Designing a minibinder for flagellin N-methylase

A cysteine with another directly beside it marks the site considered here, on flagellin N-methylase from Planctomycetota. The binder is a helical protein of 73 residues. Nothing here comes from an assay: a model predicts every structure and every effect on binding.

Target sequence: MSFMSLGLFGSFGFSRMCSQSDHPLAPWYVAGLAFECSQCGRCCAGPEEGYVWLTEAEIIAIASHLGMDPVEVRKRYVRKAEGRYSLREVPRSHDCVFLTADQGNGRGCRIYPVRPAQCRTWPFWDANLQDPTSWTLANLRCKGINRGRRFSFEEIELRRRATHAR

Starting binder: QKSKKEKLKEEIFKALEDSKEELYKQGITKEEFEELKKELDKKIEKWIKKYSYKELIRFLGGSRHEYGIELLQ

This is the structural model for those sequences.
Amino acid sequence: MSFMSLGLFGSFGFSRMCSQSDHPLAPWYVAGLAFECSQCGRCCAGPEEGYVWLTEAEIIAIASHLGMDPVEVRKRYVRKAEGRYSLREVPRSHDCVFLTADQGNGRGCRIYPVRPAQCRTWPFWDANLQDPTSWTLANLRCKGINRGRRFSFEEIELRRRATHAR
Amino acid sequence: QKSKKEKLKEEIFKALEDSKEELYKQGITKEEFEELKKELDKKIEKWIKKYSYKELIRFLGGSRHEYGIELLQ
């Protein structure tokens, strides 16, 4: 049975998966999901305050990418909040500190190649993958969802599980 | 006048309708799209009752909103 004959969400599974216990036979996204990042910068922008949680390894990777001492990266680009480290935001706008200025083609991330896992695994988070409705809500904010190449079930699960180590 | 939360709901459904043809190209059936609309309506109505406007806007904020887990459940 091909993906096209089952539809994007797997029509036979939507109702049955919702009616079963908390342990469905297969997730609704088992056939895969399409995504591509256009580096539009929308997820990096305010106006609401956000957090990008960092591990020590991620701070070191950012420092290496920028050619900076990790101590300097912590001072300039990292804040402590709720007992954890997060990227800083620009005051007033609440934009991520690494969101670039508009260059005529949209805005991007200054540290794109070494983005923290939180950013690198978007949109394949538990909350977005909860059900097709949650995935659609993520699409309202992120135009790359349902576009580009298809990520297989295995590729999605790798990313989903990677967000749990925080 | 409609509340901020009701206007947000209308914006969400308008965005969903605008995505319809692309979703069809991605393989969603017409029946699945209609079911999605019904489920979205139920989810948003529960959110409107449970959360403030500020909290709802944060649900839609993308990757900087703490993986979104606590606010989406």
């Amino acid at each position: 049975m091909s993906f096209m004959s089952l539809g994007l969400f797997g029509s036979f599974g939507f109702s049955r998966m919702c009616s079963q216990s908390d342990h469905p036979l297969a997730p609704w996204y088992v056939a895969g999901l399409a995504f591509e990042c256009s580096q539009c910068g929308r997820c990096c922008a305010g106006p609401e305050e956000g957090y990008v949680w960092l591990t020590e390894a991620e701070i070191i990777a950012i420092a290496s990418h920028l050619g900076m001492d990790p101590v300097e990266v912590r001072k300039r680009y990292v804040r402590k909040a709720e007992g954890r480290y997060s990227l800083r935001e620009v005051p007033r706008s609440h934009d991520c500190v690494f969101l670039t200025a508009d260059q005529g083609n949209g805005r991007g991330c200054r540290i794109y190649p070494v983005r923290p896992a939180q950013c690198r695994t978007w949109p394949f988070w538990d909350a977005n993958l909860q059900d097709p409705t949650s995935w659609t809500l993520a699409n309202l904010r992120c135009k790359g969802i349902n576009r580009g190449r298809r990520f297989s079930f295995e590729e999605i699960e790798l990313r989903r599980r990677a967000t749990h180590a925080r | 006048q409609k509340s901020k939360k009701e206007k947000l709901k209308e914006e969400i459904f308008k965005a969903l309708e605008d995505s319809k043809e692309e979703l069809y190209k991605q393989g969603i059936t017409k029946e699945e799209f209609e079911e999605l609309k019904k489920e979205l309506d139920k989810k948003i109505e529960k959110w409107i009752k449970k959360y403030s406007y500020k909290e709802l806007i944060r649900f839609l904020g993308g990757s900087r909103h703490e993986y979104g887990i606590e606010l989406l459940q």

All mutations are in the binder. Each design is compared with the baseline, the best design so far, and its mutations are kept only if it becomes the new baseline.

Design 1. Q: In helix 2, E35 grazes target F14, while Y67 in helix 4 makes no lasting contact. What does E35D/Y67K do to target engagement? A: Probably nothing, and the baseline stays. Neither new residue holds on to the target, so both positions seem peripheral.

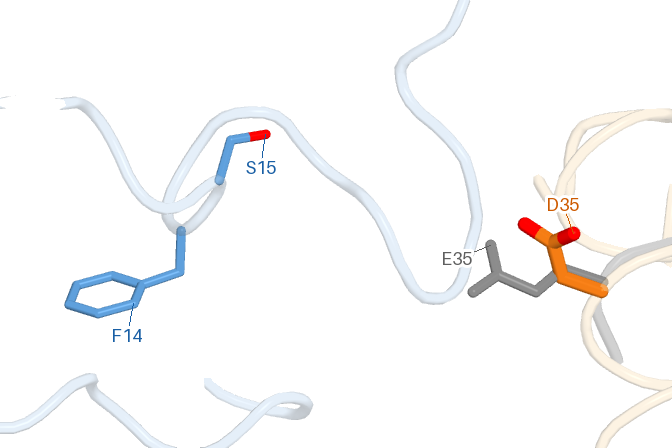
E35D is shown with target F14 and S15, with the old side chain gray, the new one orange and target residues blue. The close-ups each come from a single predicted structure, whose polar contacts are dashed; the text counts only contacts that most of the models share.

Design 2. Q: L36 in helix 2 rests against target P132 and T133, and G68 in helix 4 brushes target A127. Does L36F/G68L undermine the baseline? A: Yes, it is predicted to, and it is dropped. F36 meets target F14 and T133, and L68 reaches target L137, but the binder shifts and its L40 leaves L137. The added bulk at either position may disturb the fit.

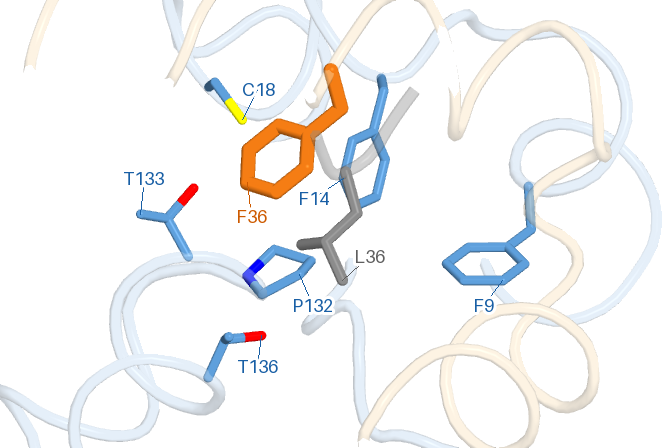
L36F is shown with target F14, P132 and T133.

Design 3. Q: L16 in helix 1 lightly touches target T136 and L140, as loop residue E66 does target W53 and Q118. If built, would L16S/E66Y outbind the baseline? A: Probably not; it would fall short. Y66 lies against target Q118, W125 and T163, while S16 only grazes T136. The binder moves, gaining polar contacts but losing packing elsewhere. Removing a leucine may also loosen its fold.

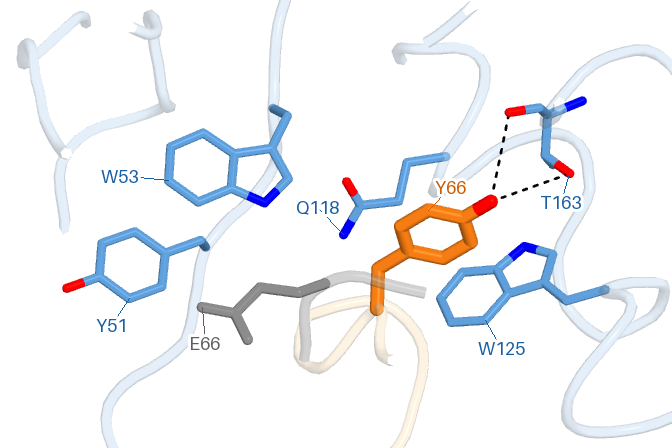
E66Y is shown with target Q118, W125 and T163.

Design 4. Q: In helix 2, E32 skims target L6 through S11, and L36 sits on target P132 and T133. Plainly, does E32I/L36N help or harm binding? A: Neither, by prediction, so the baseline stands. In a shifted pose, I32 finds target M17 and N36 finds target F14. Binder E22 gains a salt bridge to target R150, perhaps offsetting the packing that binder I28 and L40 lose.

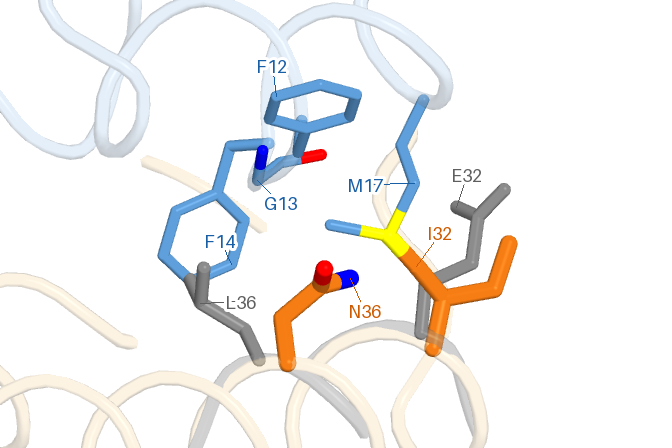
L36N and E32I are shown with target F14 and M17, the old binder laid onto the new pose.

Design 5. Q: Loop residue R64 hydrogen-bonds to the target backbone at C44, A45, Y51 and H94, and forms a salt bridge with target E89. Its neighbor H65 leans on target E48. Does R64V/H65N make a better binder? A: No, a far worse one in the model, and it is discarded. No reliable pose emerges, so contacts cannot explain the result. Valine branches close to the backbone and might suit this loop poorly, but either mutation or their combination could be responsible.

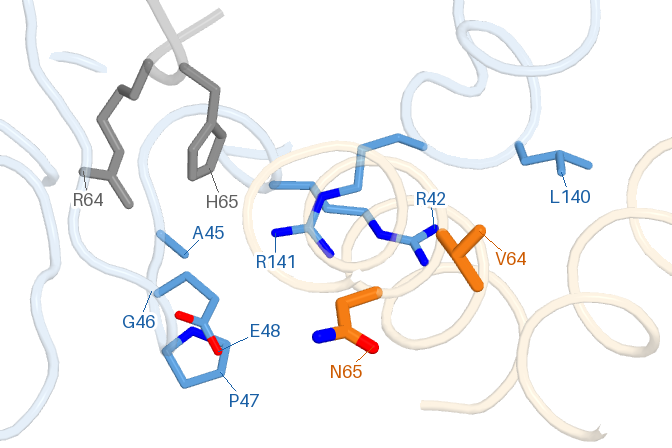
R64V and H65N are shown with target A45, G46 and E48, the variant laid onto the earlier design's pose.

Design 6. Q: Loop residue S63 nestles against target C43, W122 and W125, its backbone bonded to target Q118. H65 contacts target E48. What follows from S63I/H65S? A: Probably no change in engagement, and the baseline remains. Although the pose shifts, I63 keeps the same partners, while S65 merely brushes target E49. A backbone hydrogen bond needs no particular side chain, which may explain the tolerance at 63.

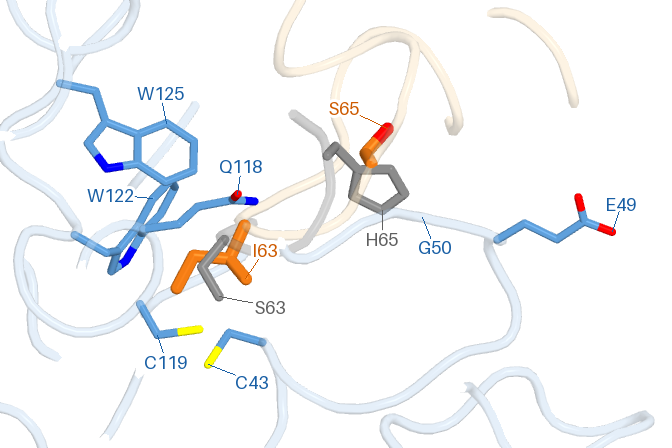
S63I and H65S are shown with target C43, E49, Q118, W122 and W125.

Design 7. Q: R58 in helix 3 lies against target E48, and R64 bonds to target E89 and the nearby backbone. Does R58H/R64K undermine the baseline? A: No, it is predicted to keep pace, without replacing it. H58 hardly reaches target E49. K64 retains the E89 salt bridge and the bonds to target Y51 and H94, so another long, positive side chain seems an adequate substitute.

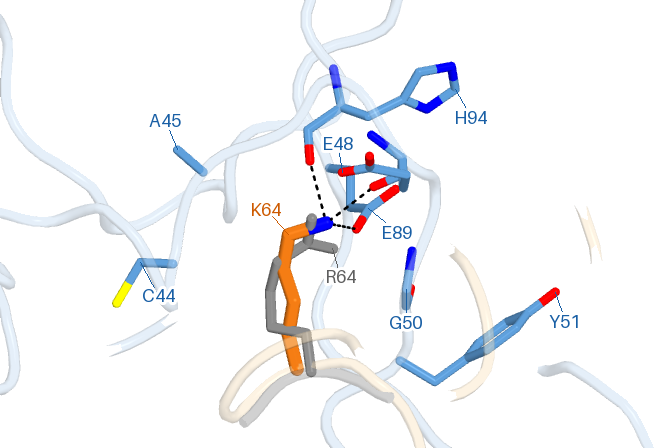
R64K is shown with target C44, Y51, E89 and H94.

Design 8. Q: L23 in helix 1 just reaches target N146, and R64 contacts target C44, Y51 and E89, among others. Would L23M/R64L beat the baseline at binding? A: Probably not; they would be even, so the baseline stays. M23 has no stable partner. As the binder shifts, L64 settles against target C43, C44 and C119, with backbone bonds to C43 and Q118. Together with new polar contacts elsewhere, this may compensate for the missing charge.

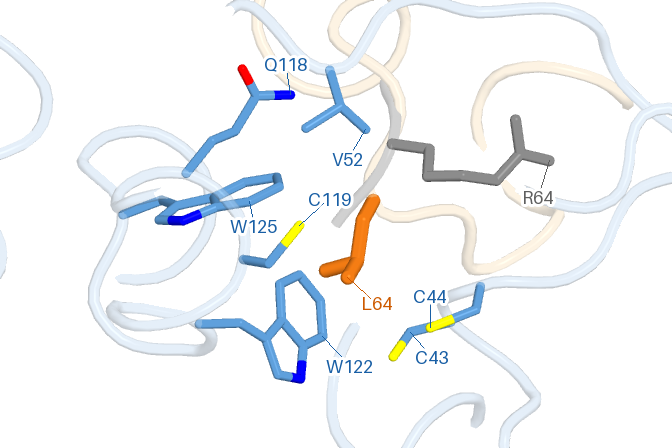
R64L is shown with target C43, C44, Q118 and C119.

Design 9. Q: Q26 in helix 1 hydrogen-bonds to the backbone of target N146, and loop residue I28 touches target F9. Does Q26L/I28K help or harm? A: It is predicted to harm binding and is dropped. Both positions lose their hold as the pose moves. Leucine's side chain cannot hydrogen-bond, and lysine puts charge where there was nonpolar packing, so either could contribute.

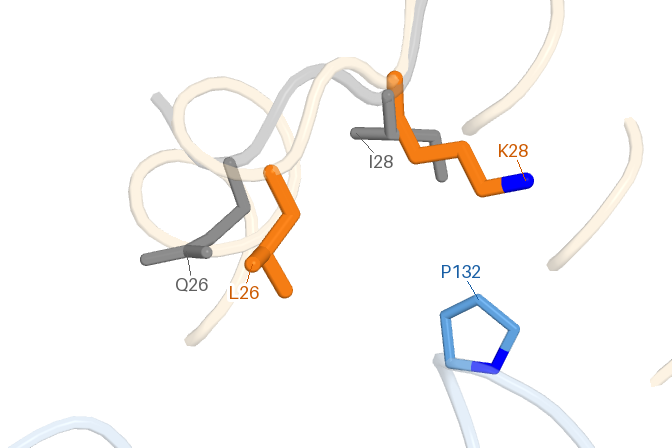
Q26L and I28K are shown with target P132, the old binder laid onto the new pose.

Design 10. Q: L23 grazes target N146, while S63 contacts target C43, Q118, W122 and W125. Does L23F/S63P make a better binder? A: Yes, a far better one by prediction, and it becomes the baseline. The binder repositions, with F23 against target W28 and P132 and binder E22 paired with target R150. P63 keeps most of serine's contacts. An aromatic ring suits tryptophan and proline surfaces, and proline may stiffen the binder's loop, but this design cannot separate the two effects.

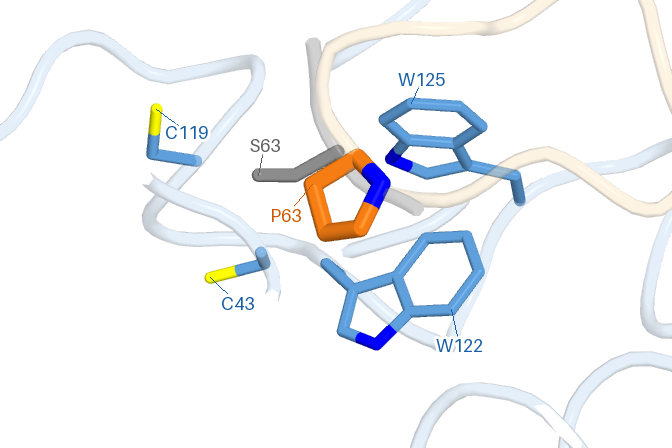
S63P is shown with target C43, C119, W122 and W125.

Design 11. Q: F59 in helix 3 has no regular partner, whereas E66 now hydrogen-bonds to target W53 and lies against target W125. How does F59R/E66K affect engagement? A: Probably little, and the baseline holds. R59 remains unengaged and K66 turns to target Y51. Neither original side chain appears essential.

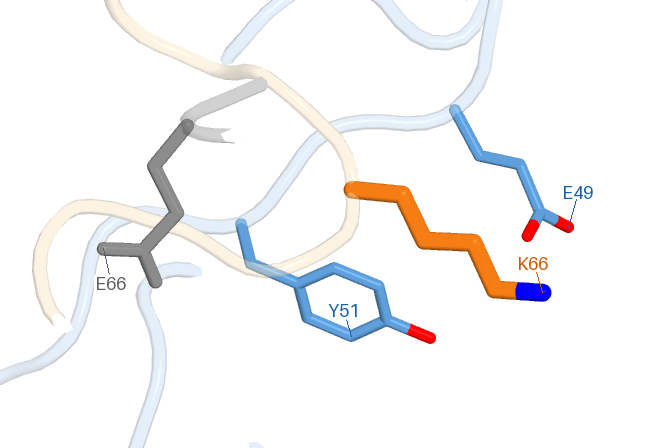
E66K is shown with target E49 and Y51, the old binder laid onto the new pose.

Design 12. Q: P63 sits against target C43 and W122 and bonds to target Q118. The terminal Q73 skims target Q130. Does P63S/Q73T undermine the baseline? A: No, it keeps pace in the model, though it is not adopted. The pose shifts, S63 only brushes target Y51, and T73 is free. Since restoring serine costs little, F23 probably supplies most of the gain in design 10.

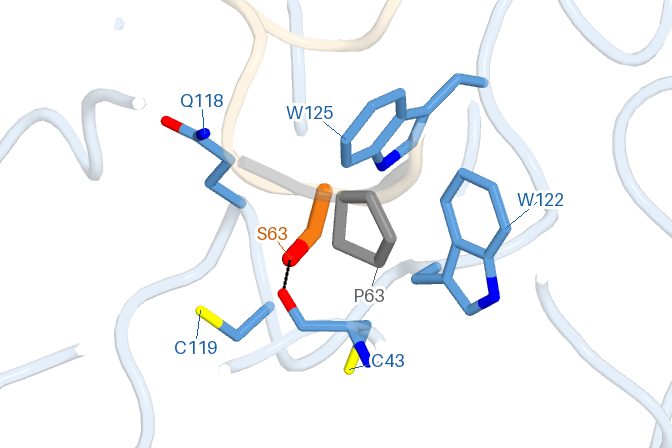
P63S is shown with target C43, Q118 and W122.

Design 13. Q: E39 in helix 2 makes no lasting contact, while R64 bonds to target E89 and the backbone around target C44. Would E39D/R64Q outbind the baseline? A: Probably not; they would tie, leaving the baseline in place. D39 is also unengaged. Q64 loses the salt bridge but still bonds to the backbone of target C44 and Y51. Positive charge at 64 again looks dispensable.

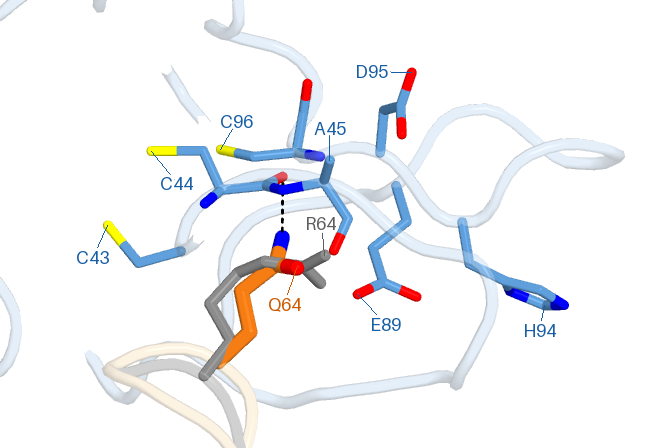
R64Q is shown with target C44, A45, E89 and H94.

Design 14. Q: A15 in helix 1 lightly meets target T136 and L140, and I28 now rests on target P132. Does A15H/I28R help or harm? A: The prediction is harm, so it is set aside. H15 hydrogen-bonds to target N139, but R28 loses contact, the binder moves, and its E22 parts from target R150. Histidine may be too large here. Alternatively, as in design 9, position 28 may suit a positive side chain poorly.

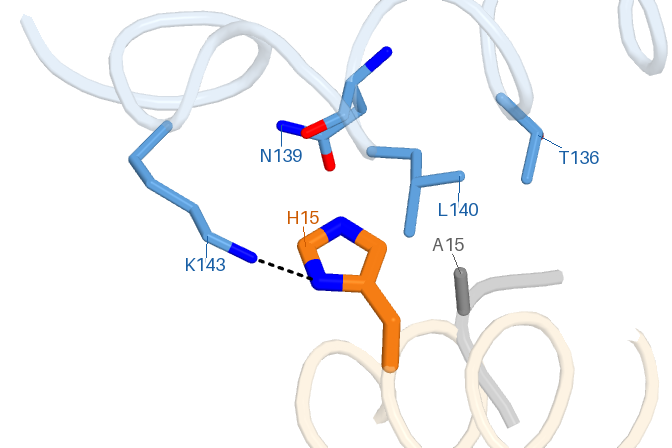
A15H is shown with target T136, N139 and L140.

Design 15. Q: I57 in helix 3 grazes target E48 and R141, and I69 in helix 4 lies against target N128. Does I57D/I69R make a better binder? A: Yes, the model says so, and both enter the baseline. D57 forms a salt bridge with target R141, as does binder E11. R69 hydrogen-bonds to N128 and packs against target A127. Both mutations give polar target groups a polar partner, and either may account for the gain.

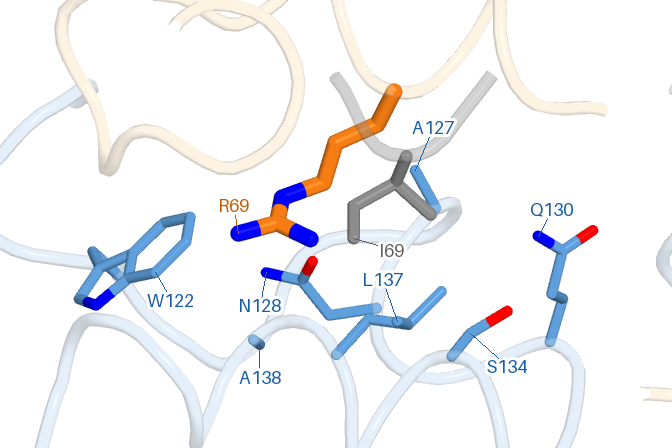
I69R is shown with target A127, N128 and S134.

Design 16. Q: K14 in helix 1 has no stable contact. Q26 now lies against target W28, Y29 and A31 and bonds to the backbone of target A31 and G32. What follows from K14E/Q26N? A: Probably stronger engagement, making this the baseline. N26 keeps those contacts and adds a backbone partner, target V30. Binder A15 settles onto target T136 and N139, although binder E11 leaves target R141. The shorter amide may fit more closely, but E14, while untouched by the target, could contribute through charge.

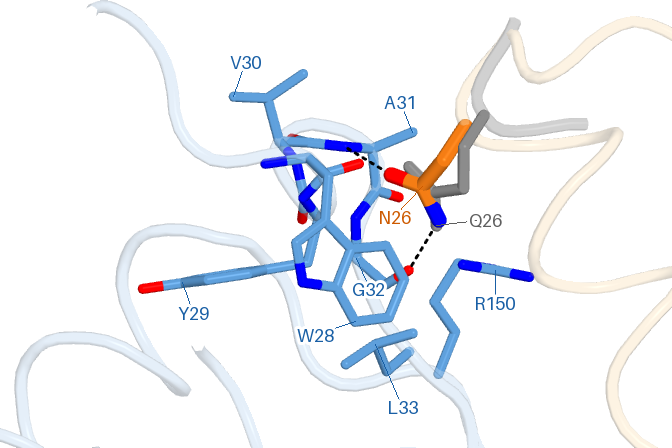
Q26N is shown with target W28, Y29, V30, A31 and G32.

Design 17. Q: A15 fits against target T136, N139 and L140, its backbone bonded to N139. L40 in helix 2 brushes target T133. Does A15G/L40N undermine the baseline? A: Yes, severely by prediction, and it is discarded. N40 packs against T133, but G15 scarcely meets the target, and binder D18 and S19 lose hydrogen bonds to target N146 and N139, respectively. Glycine removes a snug methyl group and may destabilize the helix, while losing leucine could weaken the binder's core.

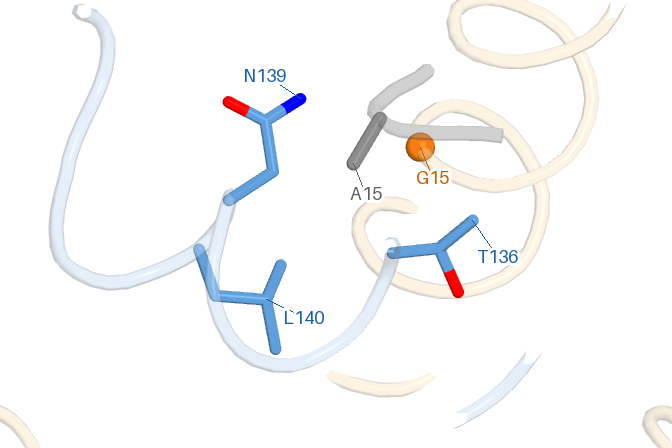
A15G is shown with target T136, N139 and L140.

The best overall is design 16, carrying K14E/L23F/Q26N/I57D/S63P/I69R. It is predicted to bind far better than the start, with a confidently modelled interface.

Final binder: QKSKKEKLKEEIFEALEDSKEEFYKNGITKEEFEELKKELDKKIEKWIKKYSYKELDRFLGGPRHEYGRELLQ

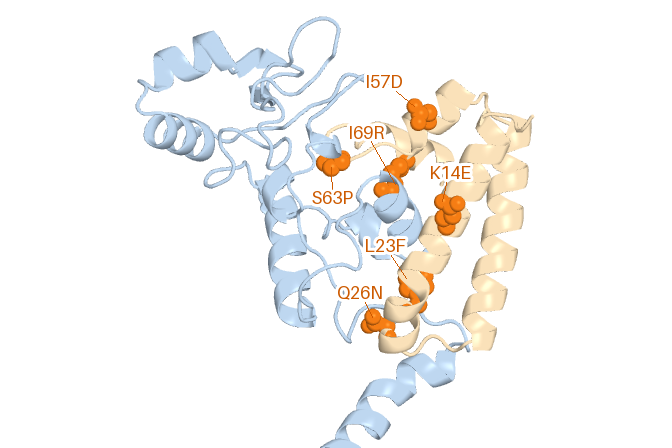
The final complex has the target in pale blue, the binder in pale orange and the side chains that differ from the start as orange spheres.

The predictions favor a close fit along binder helix 1. This means an aromatic ring at 23 against target W28, P132 and W135, a short amide at 26 for the target backbone from V30 to G32, and alanine at 15 beside target T136, N139 and L140. Binder I12 covers target L137 and L140, D18 and S19 bond to target N139 and N146, and E22 pairs with target R150. Farther along, the favored combination is an acid at 57 for target R141 and arginine at 69 for target N128.

The binder loop at 63 to 65 reaches the target's cysteine pair, yet the model accepts serine, isoleucine or proline at 63 and arginine, lysine, leucine or glutamine at 64. The predictions disfavor R64V/H65N and A15G/L40N most strongly. They also caution against a positive side chain at 28, histidine at 15, added bulk at 36 and 68 together, and L16S/E66Y, although each warning rests on paired mutations.